Side-chain swaps in a minibinder against a bacterial DUF427 protein

The starting design was a 63-residue minibinder whose two helices lay across a loop-rich surface of its target, a bacterial DUF427 domain-containing protein. All structures and binding outcomes described here were predicted by computation, and none was measured.

Target sequence: MVMTFVNEGVSVEAELLEDRAPRTCRTVWNLLPLEGEVVHAVYSGSEVVYKFPKMVSIPPENVTSRTLPGDVAYFSIQGGESYFYPKSLAEICWFYDRDARPSSPEGPVQVSVFARIVGDATEFYKVCRRIRREGYKTIRFSRA

Starting design: MTLEVKLRAARYAADIVAEGATALIYHIERGDKELFELNKKHFIENAKFLIKRANEVLEHLEQ

Predicted structure:
């Protein structure tokens, strides 16, 4: 799977973890290409979030609340489960530095790790860091 | 809903709006119209959400 910051022209490859998260990988792969807005997380440290424009429901797979740099994950929550999330949402999120931990205002959350960023991600992670100052950017997920 | 939870929800919304304002200022200074419009759309939605959360806190504090 290729992840591209459309306006910056910076790309990275993410290897799908088909053995550990087969349903998540299949569902996301079948939705490719995806293109849309991303924003930096507020509480999770070095995390970038792509919100699905329409709810995508996938059962938890390969879950963790302690991600590693390069992890690409799926998260969802049903609206009303928390005061902080009045509407249902689903996300692809990725973690790009050691300080990152998937979190809500109420504490750590579990995410389904389904891919891992591979190769030289230096320029891709520089763009991720700039989101905190530059705001929303456009990501494209495509088949490699 | 406790005052603490309402305050945490309002703070969360305020942090999002503050970052949105930073991004809009950045794009004004650089003259990047496309990224300004993208961030403006989100700022409007997030600012409306902050107003709602702030009103919930005020309602509690002014009883």
């Amino acid at each position: 799977m290729v992840m591209t910051f459309v306006n910056e022209g910076v790309s990275v490859e993410a290897e799908l973890l088909e053995d550990r998260a087969p349903r998540t990988c299949r569902t996301v792969w079948n939705l490719l290409p995806l293109e849309g807005e991303v924003v930096h997380a507020v509480y999770s440290g070095s995390e970038v979030v792509y919100k699905f424009p329409k709810m995508v429901s996938i059962p938890p797979e390969n879950v963790t609340s302690r991600t590693l740099p390069g992890d690409v994950a799926y998260f969802s929550i049903q609206g009303g489960e928390s005061y902080f999330y009045p509407k249902s949402l689903a996300e692809i999120c990725w973690f790009y530095d050691r300080d990152a931990r998937p979190s809500s205002p109420e504490g750590p959350v579990q995410v389904s790790v389904f891919a891992r960023i591979v190769g030289d991600a230096t320029e891709f992670y520089k763009v991720c860091r700039r989101i905190r100052r530059e705001g929303y950017k456009t990501i494209r997920f495509s088949r490699a | 809903m406790t005052l603490e939870v309402k305050l945490r929800a309002a703070r969360y919304a305020a942090d999002i709006v503050a970052e949105g304002a930073t991004a809009l200022i950045y794009h004004i200074e650089r003259g990047d119209k496309e990224l300004f419009e993208l961030n403006k759309k989100h700022f409007i939605e997030n600012a409306k959400f902050l107003i709602k959360r702030a009103n919930e806190v005020l309602e509690h504090l002014e009883q």

At one end of the interface, binder residues Met1, Val5, Arg8 and Ala9 gathered around the target's Tyr83 and Phe84, while binder Arg53 and Glu56 hydrogen-bonded to that tyrosine. At the other, binder Tyr26, His27, Asn39 and His42 made hydrogen bonds to a patch formed by target Glu37, Glu134 and Tyr136. Each variant was built on the best design so far, called the working design, and compared with it.

The first variant combined Tyr12→Leu and Asp15→Val in helix 1 and was predicted to bind more tightly. Tyr12 had rested on target Tyr43 and Pro105, whereas leucine lay against target Val42 and Tyr43. Val15 also packed against Val42, which the aspartate had only grazed. Aliphatic side chains probably suited this nonpolar patch, although neither swap was tested alone. Both were kept.

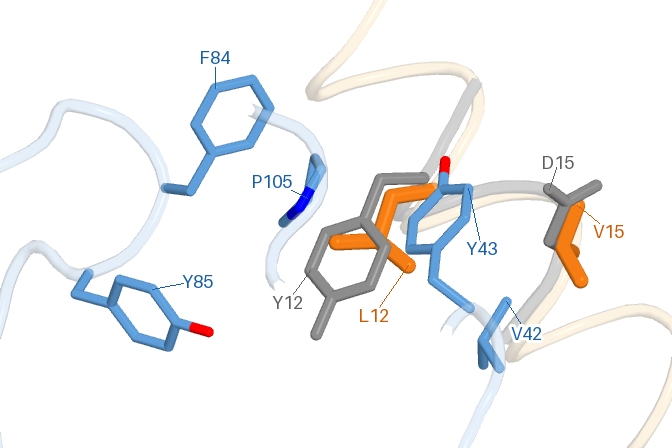
Tyr12→Leu and Asp15→Val near target Val42, Tyr43 and Pro105, with old side chains in gray, new ones in orange and target residues in blue. The close-ups each come from a single predicted structure, whose polar contacts are dashed; the text goes by what most predictions agree on, which may be fewer bonds.

With Met1→Pro, Val5→Met and Leu38→Met, predicted affinity rose. Each position kept its target partners: Tyr83 for Pro1, Tyr83 and Phe84 for Met5, and Glu37 and Tyr136 for Met38. Binder Ala23 lost its contact with target Glu134, and binder Lys41 its salt bridge to Glu37. Flexible methionines may have fitted the aromatic rings more closely, but the contacts did not explain the gain. All three swaps entered the working design.

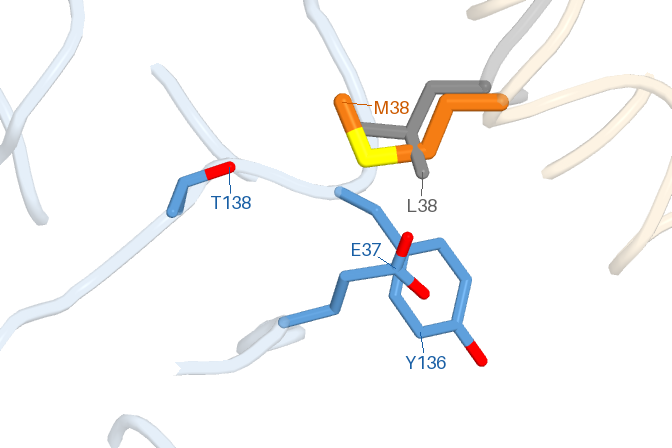
Leu38→Met beside target Glu37, Tyr136 and Thr138.

Leu12→Tyr together with His42→Arg was predicted to weaken binding. Tyrosine touched the same target residues as leucine. In helix 2, Arg42 stayed against target Tyr136 but replaced histidine's hydrogen bond and packing with target Glu37 by a salt bridge. Some contacts appeared elsewhere, while binder Phe49 came away from target Pro86. The compact histidine ring may have fitted better than arginine's long chain, and the pair was dropped.

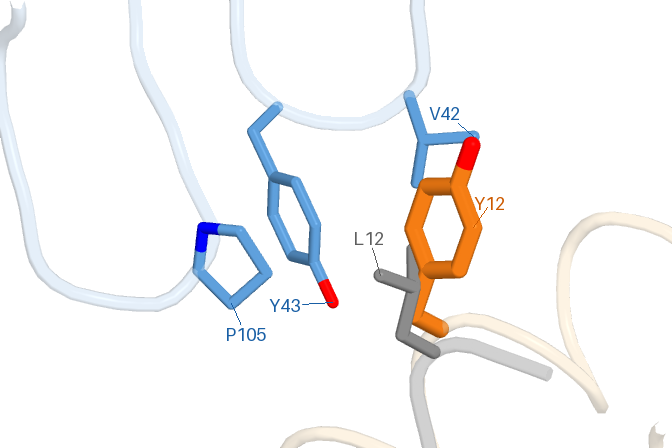
Leu12→Tyr among target Val42, Tyr43 and Pro105.

The next variant carried Ala9→Val and Leu35→Tyr, and its predicted affinity was far lower. It could not be placed reliably on the target and was discarded. Ala9 had sat against target Tyr83 and Phe84, where a branched side chain might not fit. Leu35 had only brushed target Asn7, but a bulky ring there could also have been responsible.

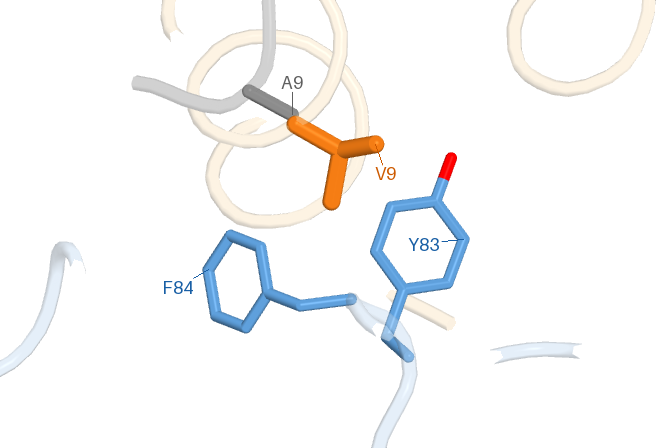
Ala9→Val with target Tyr83 and Phe84.

Arg8→Trp with Leu12→Tyr left predicted affinity about the same. Tryptophan lay on target Phe84, as arginine had, and its backbone hydrogen-bonded to target Tyr43. Tyr12 retained leucine's partners, and binder Ile16 gained contact with target Val42. The larger rings apparently offered no net advantage, so the working design stood.

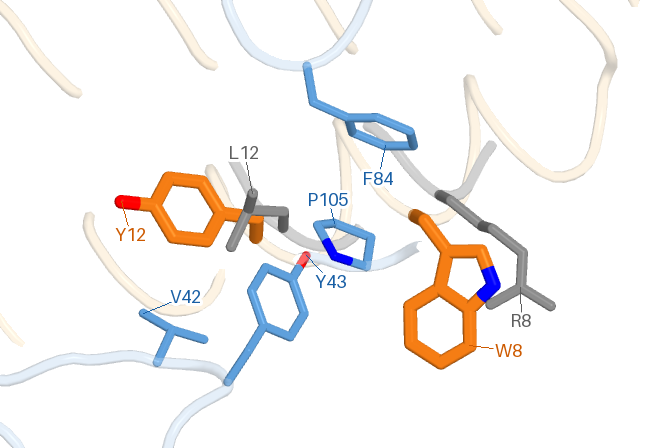
Leu12→Tyr and Arg8→Trp near target Val42, Tyr43, Phe84 and Pro105.

A variant with Pro1→Met, Thr22→Glu and His42→Trp was predicted to bind far more weakly. No dependable model of the complex emerged, and the swaps were rejected. Methionine had already been accommodated at position 1, and Thr22 had made only glancing contact with target Arg133. Suspicion therefore fell on tryptophan, perhaps too large for histidine's place against target Glu37 and Tyr136, though its effect was not isolated.

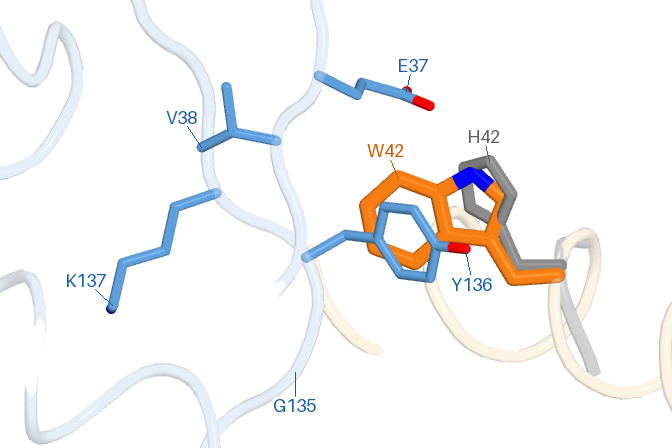
His42→Trp, laid onto the earlier design's pose, near target Glu37, Gly135 and Tyr136.

Val15→Glu, Glu19→Ala and Ile25→Glu, all in helix 1, were together predicted to strengthen binding. Glu15 still packed against target Val42, presumably through its methylene groups. Position 19 gave up a marginal contact with that valine, and position 25 had no consistent partner before or after. The benefit may have been indirect, since binder Arg8 now lay against target Pro105 and hydrogen-bonded to its backbone. This variant became the working design.

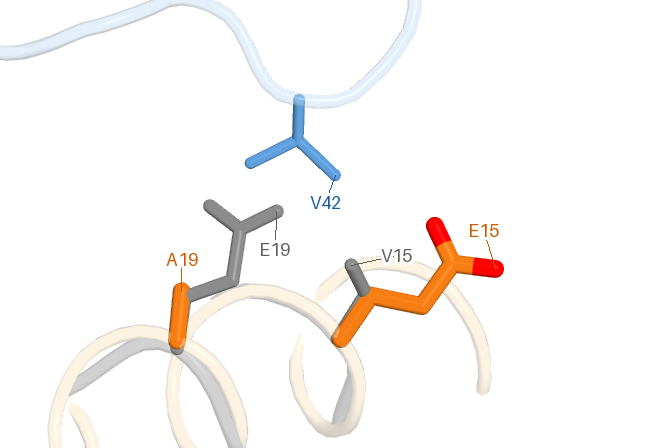
Val15→Glu and Glu19→Ala shown with target Val42.

When Arg8→Leu and His27→Lys were introduced, predicted affinity fell. Leucine preserved the packing against target Phe84 and Pro105 but could not supply arginine's hydrogen bond. Lys27 kept the bond to the backbone of target Glu134, yet brought a positive charge close to target Lys137, and binder Tyr26 lost contact with target Arg133. Either repulsion or the lost contacts could have accounted for the decline. Neither swap was retained.

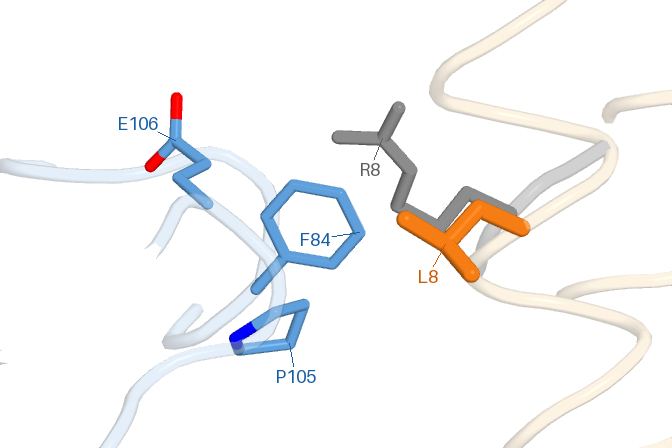
Arg8→Leu beside target Phe84, Pro105 and Glu106.

Asn55→Lys in helix 2 and Gln63→Ser at the C-terminus made no appreciable difference to predicted affinity. Neither position engaged the target consistently with either side chain, which probably explained the indifference. The working design was unchanged.

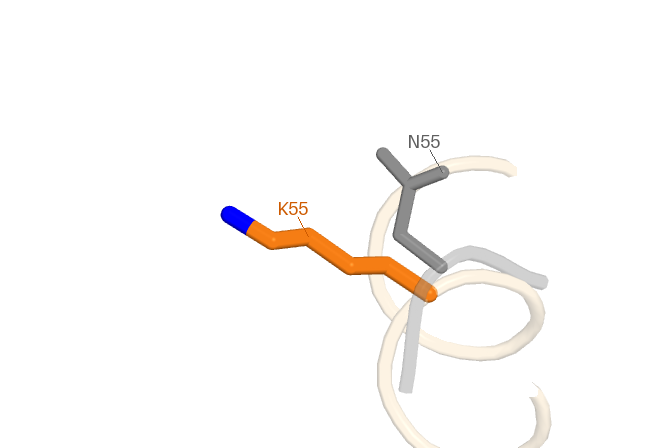
Asn55→Lys, with no target residue close enough to be drawn.

The combination of His27→Lys, Asn39→Phe and Glu56→Tyr was far inferior by the score. Its position on the target was uncertain, leaving only the old contacts to interpret. All three original residues had made hydrogen bonds: His27 and Asn39 to the target backbone at Glu134 and Tyr136, respectively, and Glu56 to target Tyr83. Disturbing both ends of the interface at once may have been too costly, and the variant was set aside.

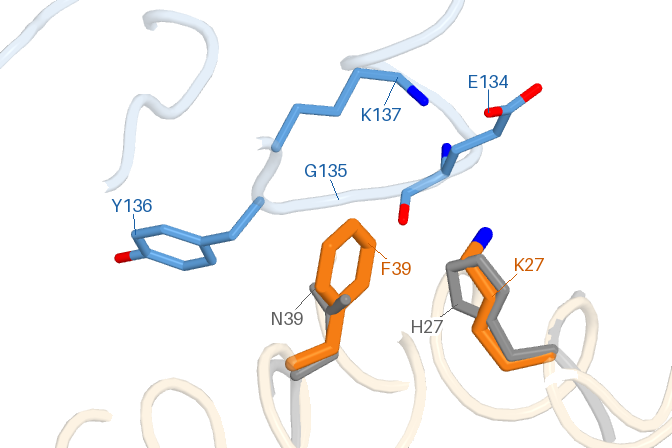
Asn39→Phe and His27→Lys, laid onto the earlier design's pose, along target Glu134 to Lys137.

With Ala9→Ile, Ala23→His and Tyr26→Arg, predicted affinity fell steeply. No trustworthy binding arrangement was found, and none of the swaps was kept. Isoleucine, like valine earlier, may have crowded target Tyr83 and Phe84. Alternatively, histidine added bulk where Ala23 had skimmed the target's Arg133–Gly135 loop, and Arg26 put a positive charge where tyrosine had rested on Arg133. These possibilities could not be separated.

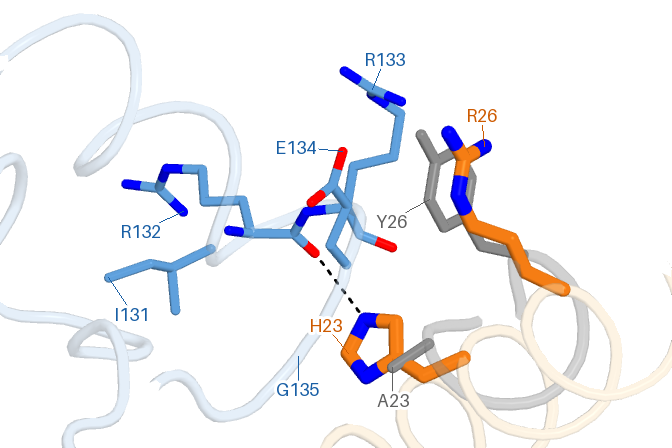
Ala23→His and Tyr26→Arg near target Arg132, Arg133, Glu134 and Gly135.

Asn39→Ile and His42→Tyr, one turn apart in helix 2, were predicted to weaken binding greatly. This variant also lacked a reliable placement and was abandoned. An isoleucine side chain cannot reproduce asparagine's hydrogen bond to the backbone of target Tyr136, and tyrosine may have been too long to meet target Glu37 as histidine had.

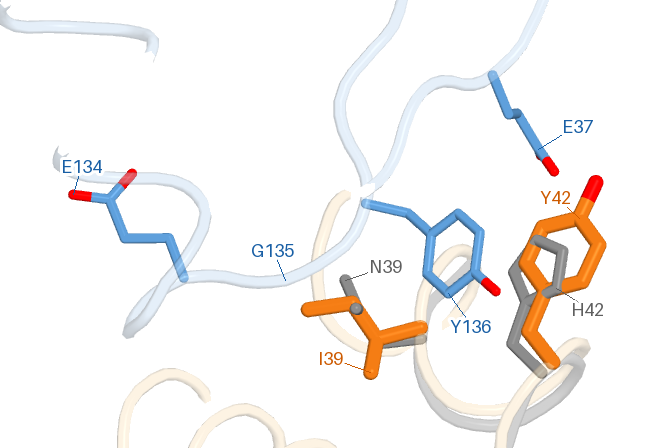
His42→Tyr and Asn39→Ile, laid onto the earlier design's pose, near target Glu37, Gly135 and Tyr136.

Asn39→Ile was then paired with Glu15→Asp, and predicted affinity was much lower. Whereas Asn39 had packed against target Gly135 and bonded to the backbone of target Tyr136, isoleucine scarcely reached that segment. The shorter Asp15 lost contact with target Val42. Since every variant replacing Asn39 had fared very poorly, the missing hydrogen bond seemed the likelier cause, although aspartate may have contributed. Both swaps were discarded.

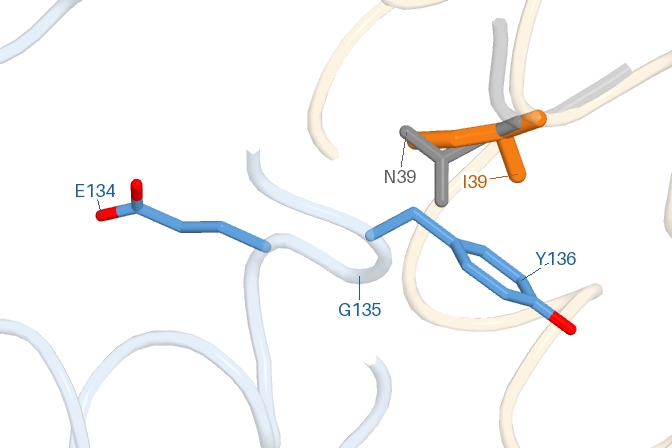
Asn39→Ile beside target Glu134, Gly135 and Tyr136.

A variant bearing Lys6→Arg, Glu15→Gln and Tyr26→Thr was roughly level with the working design by the score. Positions 6 and 15 loosened their contacts with target Tyr83 and Val42, respectively. Threonine gave up tyrosine's packing and its hydrogen bond to target Glu134, bonding instead to the backbone of target Arg133. Binder His27 now packed against Glu134, and binder Arg30 formed a salt bridge with it, perhaps offsetting the losses. The swaps were not adopted.

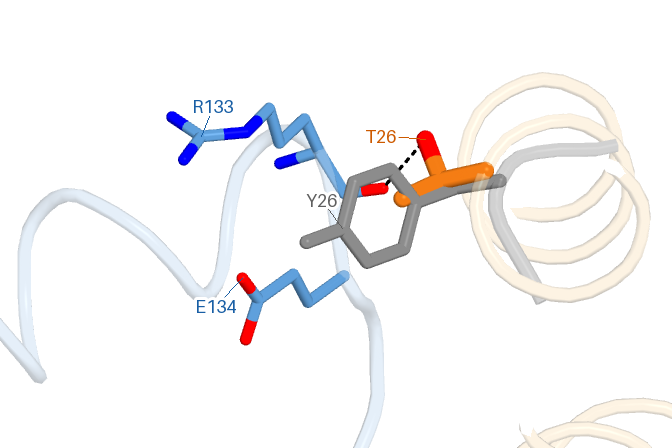
Tyr26→Thr with target Arg133 and Glu134.

Thr22→Ile with Leu35→Gly gave a higher predicted affinity. Isoleucine lay against target Arg133, as threonine by then did, and may have offered more nonpolar surface to the arginine's aliphatic stem. Glycine removed leucine's faint contacts with target Asn7 and Tyr136, possibly letting helix 2 settle differently. Binder Lys41 regained its salt bridge to target Glu37, while binder Tyr26 lost its hydrogen bond to target Glu134. Both swaps were carried forward.

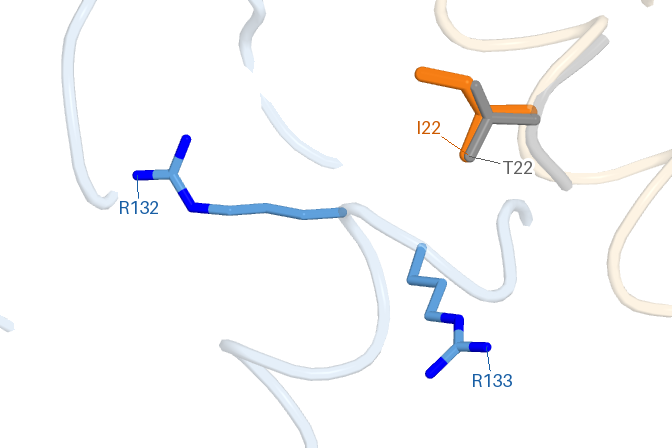
Thr22→Ile beside target Arg132 and Arg133.

Met5→Arg, Arg8→Glu and Ala19→Gln produced a variant that was predicted to bind more weakly. Arg5 formed a salt bridge with target Glu106 but gave up methionine's packing against target Tyr83 and Phe84. Glu8 still touched target Phe84 and Pro105, and Gln19 only grazed target Arg132. The new ion pair probably did not repay the lost cover on the aromatic rings, and an acid near Glu106 may have added a penalty. The working design was retained.

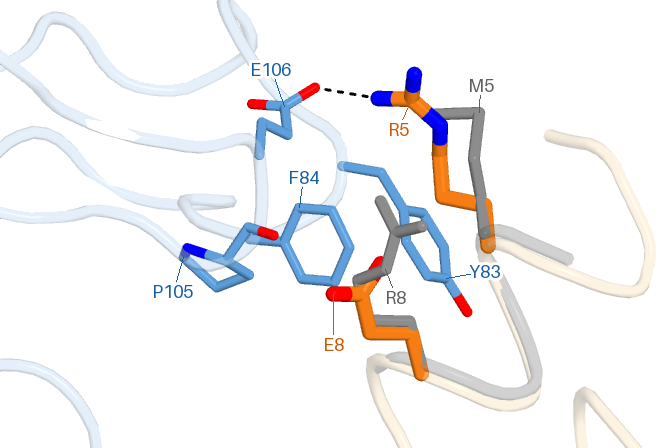
Met5→Arg and Arg8→Glu near target Tyr83, Phe84, Pro105 and Glu106.

The best design overall was therefore the one completed by Thr22→Ile and Leu35→Gly. It also carried Pro1, Met5, Leu12, Glu15, Ala19, Glu25 and Met38 from earlier variants. It was far superior to the starting design by the score, and its interface was modelled with confidence.

Final design: PTLEMKLRAARLAAEIVAAGAIALEYHIERGDKEGFEMNKKHFIENAKFLIKRANEVLEHLEQ

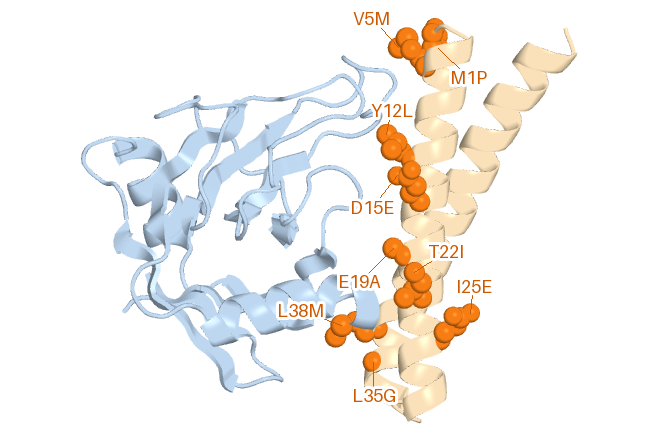
The whole final complex, with the target in pale blue, the binder in pale orange and side chains that differ from the start as orange spheres.

Taken together, the predictions favored a binder that covered the target's Tyr83 and Phe84 with nonpolar side chains, here Pro1, Met5 and a small Ala9, while Arg53 and Glu56 hydrogen-bonded to the tyrosine. Nearby, binder Arg8 lay across target Phe84 and Pro105, binder Phe49 met target Pro86, and the binder's aliphatic Leu12 and Ile16 covered target Tyr43 and Val42. At the other end they favored compact hydrogen-bonding residues: Asn39 and His27 for the target backbone, and His42 for target Glu37. Around these, binder Ile22 and Tyr26 packed against target Arg133, Met38 rested on target Tyr136, and Lys41 paired with Glu37.

The predictions disfavored variants that put branched side chains at binder position 9, hydrophobic residues at 39, larger residues at 42, lysine at 27 or a charge at 5, although each of these lessons rested on swaps made in combination. New salt bridges did not by themselves ensure higher predicted affinity, particularly where they replaced close packing.